# A minibinder on the β-sheet of a DUF424 protein

A histidine on a β-strand, a polar ring amid aromatic and aliphatic neighbours, was the most distinctive residue of the site. It belonged to the target, a DUF424 family protein from Methanogenium, against which an 86-residue helical minibinder was varied.

Target sequence: MYMKIHRYSGVGHIVAVCDTELLNTTLTDEDLTIHVNEGFYGTTQCTDDEVKDAIMHASNCNLIGKKAIRIAIECGILDKNGYMMIGDVPHAQIYRT

Starting binder: MEKMIKLAEMILKKYEKEKSKEAIKIKKKLREIIKLLKERDVKKAKKAAKELKKMVEKEDKEERSKYDVAGQFAVDAILYLKKLEQ

Folding the sequences together gives this model.
Amino acid sequence: MYMKIHRYSGVGHIVAVCDTELLNTTLTDEDLTIHVNEGFYGTTQCTDDEVKDAIMHASNCNLIGKKAIRIAIECGILDKNGYMMIGDVPHAQIYRT
Amino acid sequence: MEKMIKLAEMILKKYEKEKSKEAIKIKKKLREIIKLLKERDVKKAKKAAKELKKMVEKEDKEERSKYDVAGQFAVDAILYLKKLEQ
Repeated sequence: MYMKIHRYSGVGHIVAVCDTELLNTTLTDEDLTIHVNEGFYGTTQCTDDEVKDAIMHASNCNLIGKKAIRIAIECGILDKNGYMMIGDVPHAQIYRT
Repeated sequence: MEKMIKLAEMILKKYEKEKSKEAIKIKKKLREIIKLLKERDVKKAKKAAKELKKMVEKEDKEERSKYDVAGQFAVDAILYLKKLEQ
């Protein structure tokens, strides 16, 4: 999985995670074209454990792909019904205190 | 909706020190989206988010990379607000 941490001094951070095969692909939802942007999700591959640690401590998470969503559900930070579908690709935003 | 507002406010803070004309336009659009979300005007907020997406996509490659987070917020706002309309 690719992961990038967007840090904002004094206000929090976003952990962006995407499945490996999705990076730099384009998804379509009716009239909306959605690019899985490497500038947002990153080009650094991380292990499952590295992803788990990051999302467990994140202020916000942005997750796209079946593996990323499964890991978040297994960690208990995302409800089983808490994601949406973009075509056949699951996607979620998680907001934490 | 409140969580989306908080995220937009955090993103505004990220660009606080950016002084380019592109940054000023993007921050202004983010403030417009926040206002519309607070008013619970789903249709206008979605339109404003689509405008933000276009603004980020029209920048050249180097400038666009500075606003990847704003661009992603625009995408996610559109998806969220579209679901609320249905």

All structures and binding changes came from computer prediction, not from laboratory measurement. At each step, a script introduced mutations into the parent, the best binder so far.

## 1. L7V/M10V/I78K/L79R

In binder helix 1, L7 touched target I14 and Y95, and M10 touched Y8, V11, G12 and I14. In helix 4, I78 and L79 shared target L32, with L79 also reaching I34, M84 and I86. Predicted binding favored the parent by a wide margin. The variant could not be placed reliably, perhaps because two charges now faced a nonpolar patch while helix 1 lost bulk.

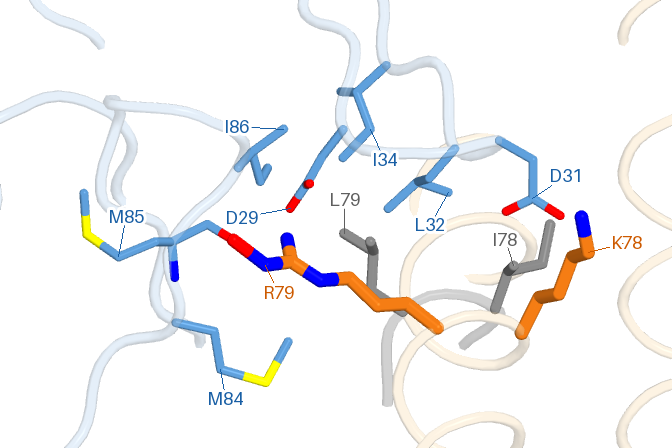
Binder L79R and I78K near target L32, I34, M84 and I86, with old side chains gray, new ones orange and target residues blue. Here and below, any dashes link polar atoms that lie close in one sampled model; some don't hold up in repeat predictions, and the text doesn't count them.

## 2. L7K/M10T

Binder L7 and M10 both rested on target I14. With these mutations, the binder was predicted to hold more loosely. K7 kept only target Y95 and T10 only Y8, so uncovering I14 may have been the cost.

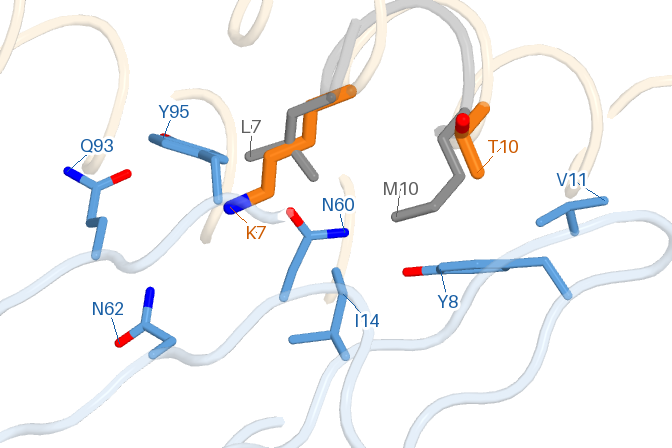
Binder M10T and L7K near target Y8, I14 and Y95.

## 3. S65D/D68A

In binder helix 4, S65 had no lasting contact, while D68 hydrogen-bonded to target N37 and touched G39. The variant was probably a better binder, by prediction, and became the parent. A68 lay against target G39 and F40, D65 touched G39, and binder K61 gained a salt bridge to target E38. A methyl group may have suited this helical surface better than a carboxylate, although the pair improved despite placing D65 near the like charge of E38.

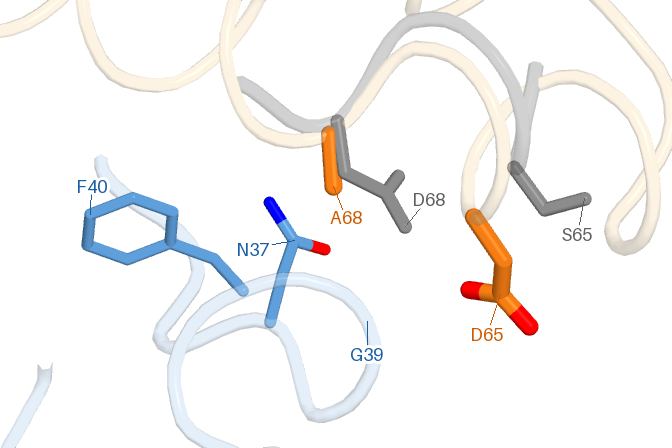
Binder D68A and S65D beside target N37, G39 and F40.

## 4. K3D/M10D/K14A/D76N

Binder K3 touched target Y95, M10 touched Y8 and G12, and K14 touched Y8. Binder D76 hydrogen-bonded to target N62 and the histidine, H91, and lay against Q93. In a word, the prediction was better, and all four mutations were carried forward.

N76 kept both hydrogen bonds but left Q93. D3 stayed on Y95, D10 and A14 stayed on Y8, and D10 also met V11. A neutral amide is cheaper to remove from water than a carboxylate, which may have helped, but no mutation could be credited alone.

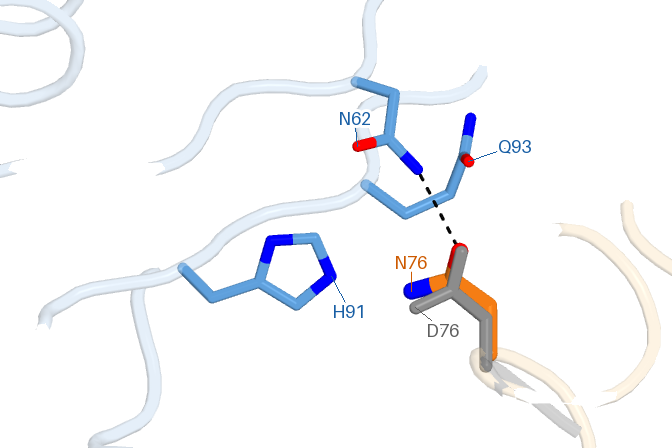
Binder D76N facing target N62, H91 and Q93.

## 5. M4L/L7M/E57R/I78N

Binder M4 grazed target Y95, and E57, in helix 3, grazed T33. Binder L7 bridged target I14 and Y95, and I78 covered L32. The computed consequence for complex formation was a large loss. M7 traded I14 for Q93, while L4, R57 and N78 made no lasting contact. Binder K53 also left L32, suggesting that two nonpolar anchors had weakened together.

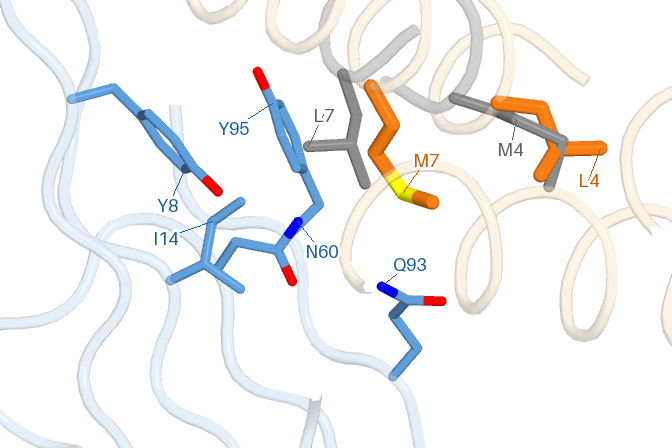
Binder L7M and M4L near target I14, Q93 and Y95.

## 6. L7N/A14G

Binder L7 lay on target I14 and Y95, and A14 on Y8. Predicted affinity declined from that of the parent. N7 kept only Y95, G14 merely brushed Y8 and S9, and binder N76 switched its hydrogen bond from target H91 to Q93. Both new residues are poor helix formers, which may have compounded the lost packing.

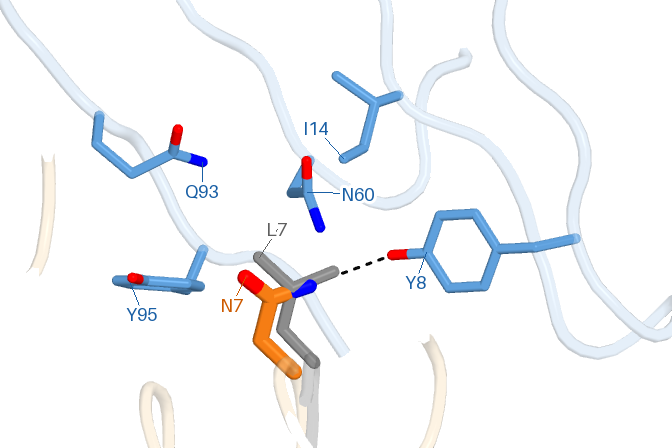
Binder L7N near target Y8, I14 and Y95.

## 7. D3S/L7I/V75L/K82R

Binder D3 and L7 shared target Y95, with L7 also on I14. Binder V75 touched target I34, and K82 paired with E30. Against the parent, the variant was at a predicted disadvantage. S3 kept Y95, L75 added L32, and R82 paired with both D29 and E30. However, I7 missed I14, and binder L79 left target I34. Side-chain shape, beyond hydrophobicity, seemed to matter.

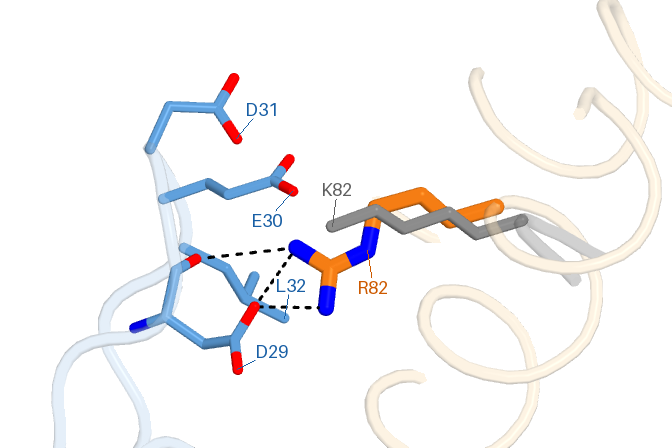
Binder K82R beside target D29, E30, D31 and L32.

## 8. D10E/N76T

Binder D10 touched target Y8 and V11, while N76 hydrogen-bonded to N62 and H91. Once mutated, the binder was expected to bind less tightly. E10 gained a hydrogen bond to Y8, but T76 only rested against Q93. Threonine was probably too short to replace the amide's bonds.

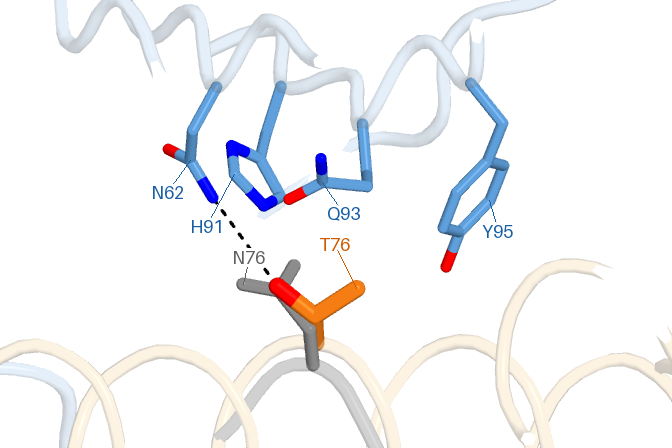
Binder N76T facing target N62, H91 and Q93.

## 9. V56I/V75I/K82R/E85L

Binder V56, in helix 3, and E85, in helix 4, had no persistent target contacts. Binder V75 touched target I34, and K82 paired with E30. The prediction marked this as a probable improvement, and it became the parent.

I75 stayed on I34, and R82 bridged D29 and E30, as its broad guanidinium group allows. I56 and L85 remained off the interface, so any contribution was presumably indirect. K82R had also appeared in the poorer variant of step 7, so it did not guarantee a gain.

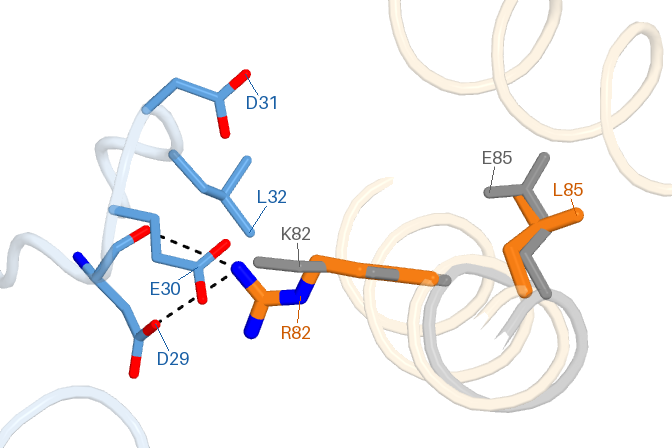
Binder K82R and E85L near target D29, E30, D31 and L32.

## 10. D3N/M4L/R64T/I78L

Binder D3 touched target Y95, M4 skimmed it, R64 skimmed N37, and I78 lay on L32. The computed verdict, in a word, was worse. Each replacement kept its partner, leaving the result unexplained locally. Elsewhere, binder L7 lost target I14 and binder N76 exchanged H91 for Q93, hinting at a shifted fit.

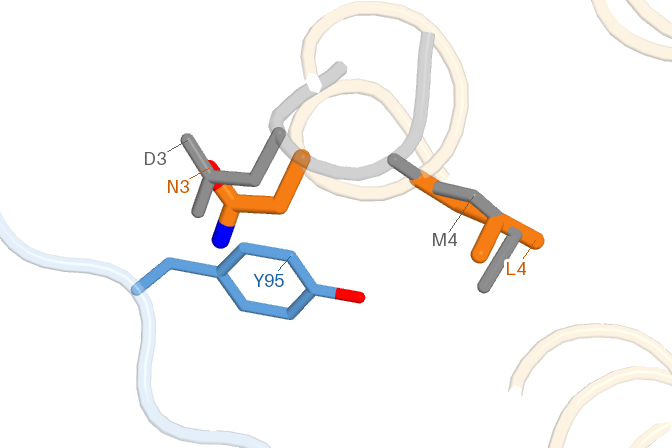
Binder D3N and M4L beside target Y95.

## 11. Q72M/L79A

In helix 4, binder Q72 touched target F40 and N62, and L79 spanned L32, M84 and I86. The modelled effect on complex formation was a loss. M72 added Y41, but A79 reached only M84. Alanine probably left the nonpolar patch underfilled.

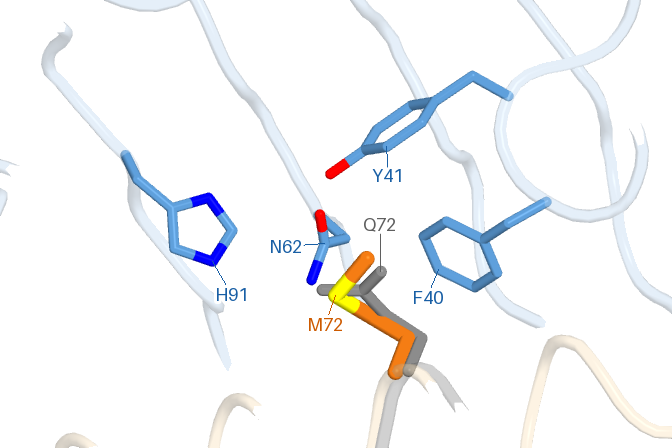
Binder Q72M among target F40, Y41, N62 and H91.

## 12. D10I/K61H/A68L/L79F

Binder D10 by now only grazed target Y8. Binder K61 paired with target E38, A68 lay on G39 and F40, and L79 on L32, M84 and I86. Predicted affinity fell far below the parent's.

I10 met V11 and Y95, L68 kept its partners, and F79 added D29 and I34. H61 lost the salt bridge, however, and binder K50 and K53 lost their bonds to target D31 and T33. The bulkier side chains may have displaced the binder.

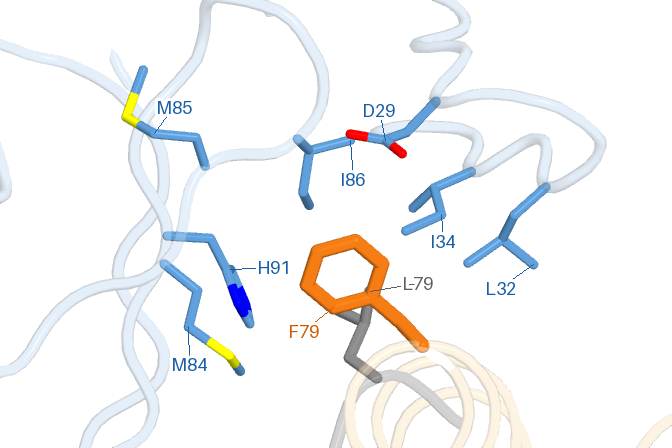
Binder L79F among target L32, I34, M84 and I86.

## 13. D10W/R82Y

Binder D10 brushed target Y8, and R82 formed salt bridges with D29 and E30. In predicted binding, variant and parent tied, and the parent was kept. W10 spread over target Y8 and V11 through I14, while Y82 hydrogen-bonded to E30 and D31 and touched L32. These gains may have been offset as binder L7 left target I14 and binder K50 and K53 lost their bonds.

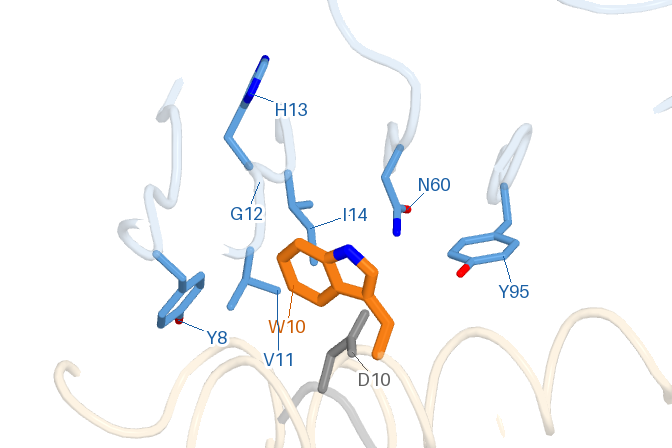
Binder D10W near target Y8, V11, G12, H13 and I14.

## 14. L7T/A14P

Binder L7 sat on target I14 and Y95, and A14 on Y8. So altered, the binder was predicted to hold far more weakly. T7 only brushed Y8, N60 and Y95. P14 still touched Y8, but proline cannot donate a backbone hydrogen bond and may have distorted helix 1.

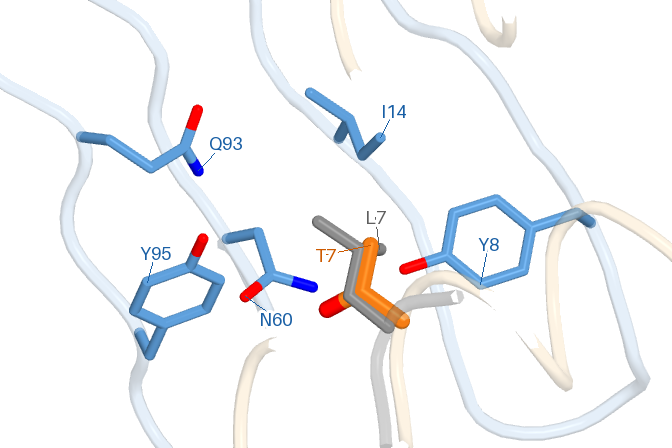
Binder L7T near target Y8, I14, N60 and Y95.

## 15. L7Q/V69I/I75V/L79M

Binder L7 touched target I14 and Y95, V69 touched H6 and F40, I75 touched I34, and L79 covered L32, M84 and I86. The variant was probably a much poorer binder, as computed. I69 added Y8, V75 kept I34, and M79 added H91. Q7 hydrogen-bonded to Y95 but gave up I14, and binder N76 again traded H91 for Q93. Those losses plausibly outweighed the additions.

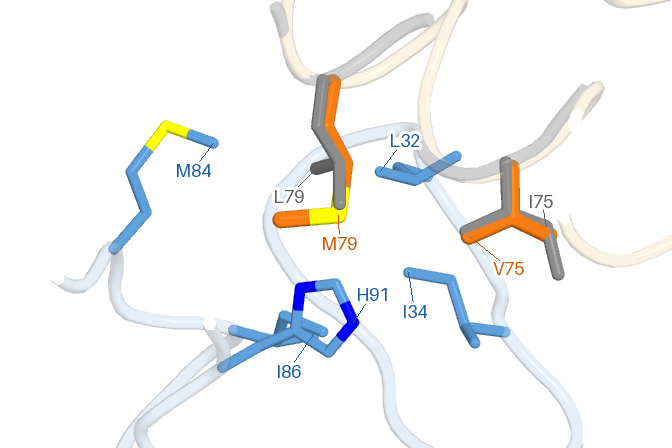
Binder L79M and I75V near target L32, I34, M84, I86 and H91.

## 16. A14R/D65V

Binder A14 rested on target Y8, and D65 on G39. Summed up briefly, the prediction was much worse. Both contacts survived, and R14 added a hydrogen bond to the backbone of target R7. The contacts did not account for the decline.

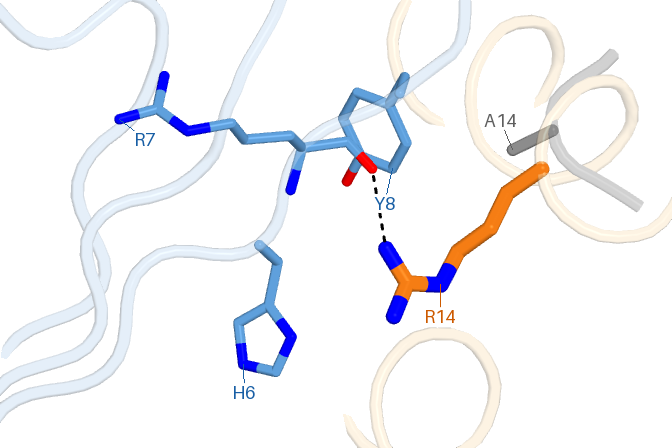
Binder A14R near target H6, R7 and Y8.

## 17. K50L/A68S

Binder K50, in helix 3, paired with target D31, and A68 lay on G39 and F40. The mutations made no clear difference to predicted complex formation, so the parent stood. L50 lost the salt bridge, while S68 kept its packing and hydrogen-bonded to the G39 backbone. Either the effects cancelled or both were minor.

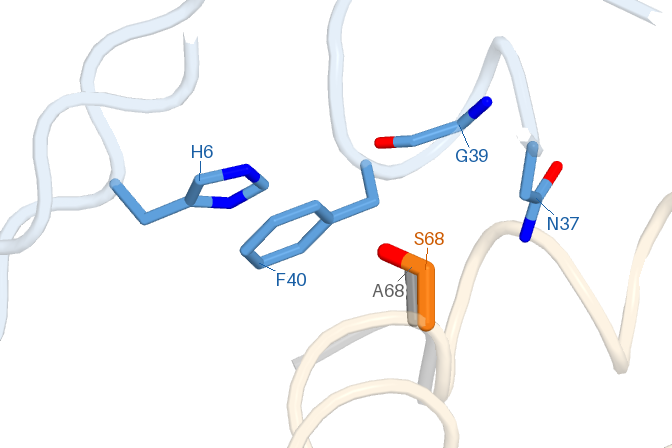
Binder A68S beside target N37, G39 and F40.

## 18. K61N/R64Y/Q72S/L79F

Binder K61 paired with target E38, R64 grazed N37, Q72 touched F40 and N62, and L79 covered L32, M84 and I86. Predicted affinity dropped steeply from the parent's. Y64 lay against N37, S72 kept F40 and hydrogen-bonded to N62, and F79 added I34. Yet N61 lost the salt bridge, binder D65 and A68 left target G39, and binder L7 left target I14. As in step 12, the missing lysine and the larger ring could not be separated as causes.

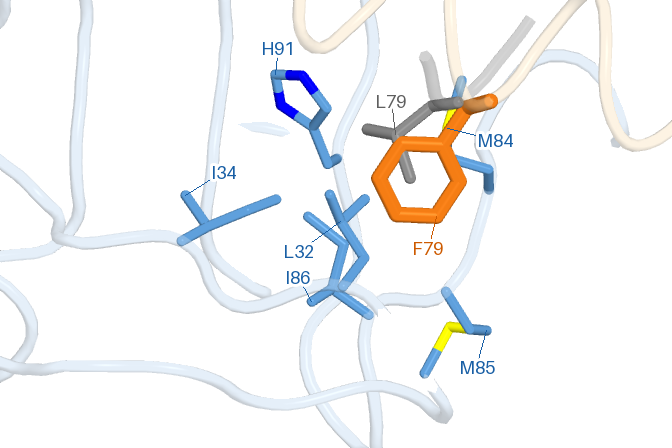
Binder L79F near target L32, I34, M84, I86 and H91.

## What the predictions favored

The best design was that of step 9, which also carried the mutations of steps 3 and 4. Its modelled interface was confident, and its predicted binding far surpassed that of the start.

Final binder: MEDMIKLAEDILKAYEKEKSKEAIKIKKKLREIIKLLKERDVKKAKKAAKELKKMIEKEDKEERDKYAVAGQFAINAILYLRKLLQ

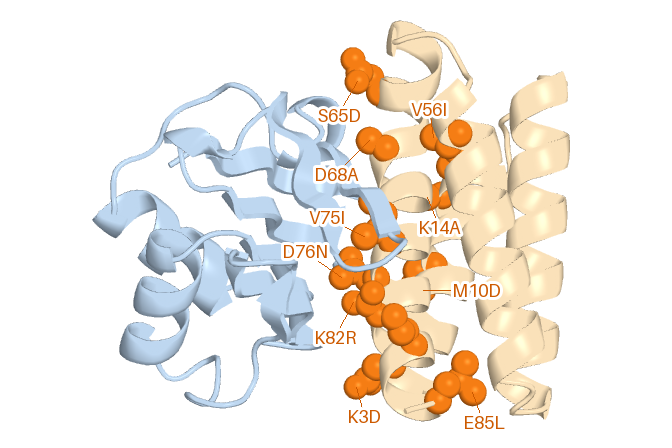
The final complex, with the target pale blue, the binder pale orange and side chains differing from the start as orange spheres.

Because mutations always came in groups, each preference was an inference. The predictions favored leucine at binder position 7, on target I14 and Y95, and at 79, on L32, M84 and I86; every variant replacing either fared worse. Isoleucines at binder 75 and 78 extended the nonpolar cover to target I34 and over L32. Binder 76 was best served by asparagine, bonded to target N62 and H91.

Facing target G39 and F40, the predictions favored a small residue at binder 68, with V69 and Q72 also on F40. They favored positive charges at binder 61 and 82, opposite target E38 and the D29/E30 pair, although tyrosine at 82 was tolerated alongside W10. Changes to avoid included polar residues at binder 7 and 78, charge or altered bulk at 79, and helix breakers at 14. Added contacts did not improve predicted binding when they came at the expense of these anchors.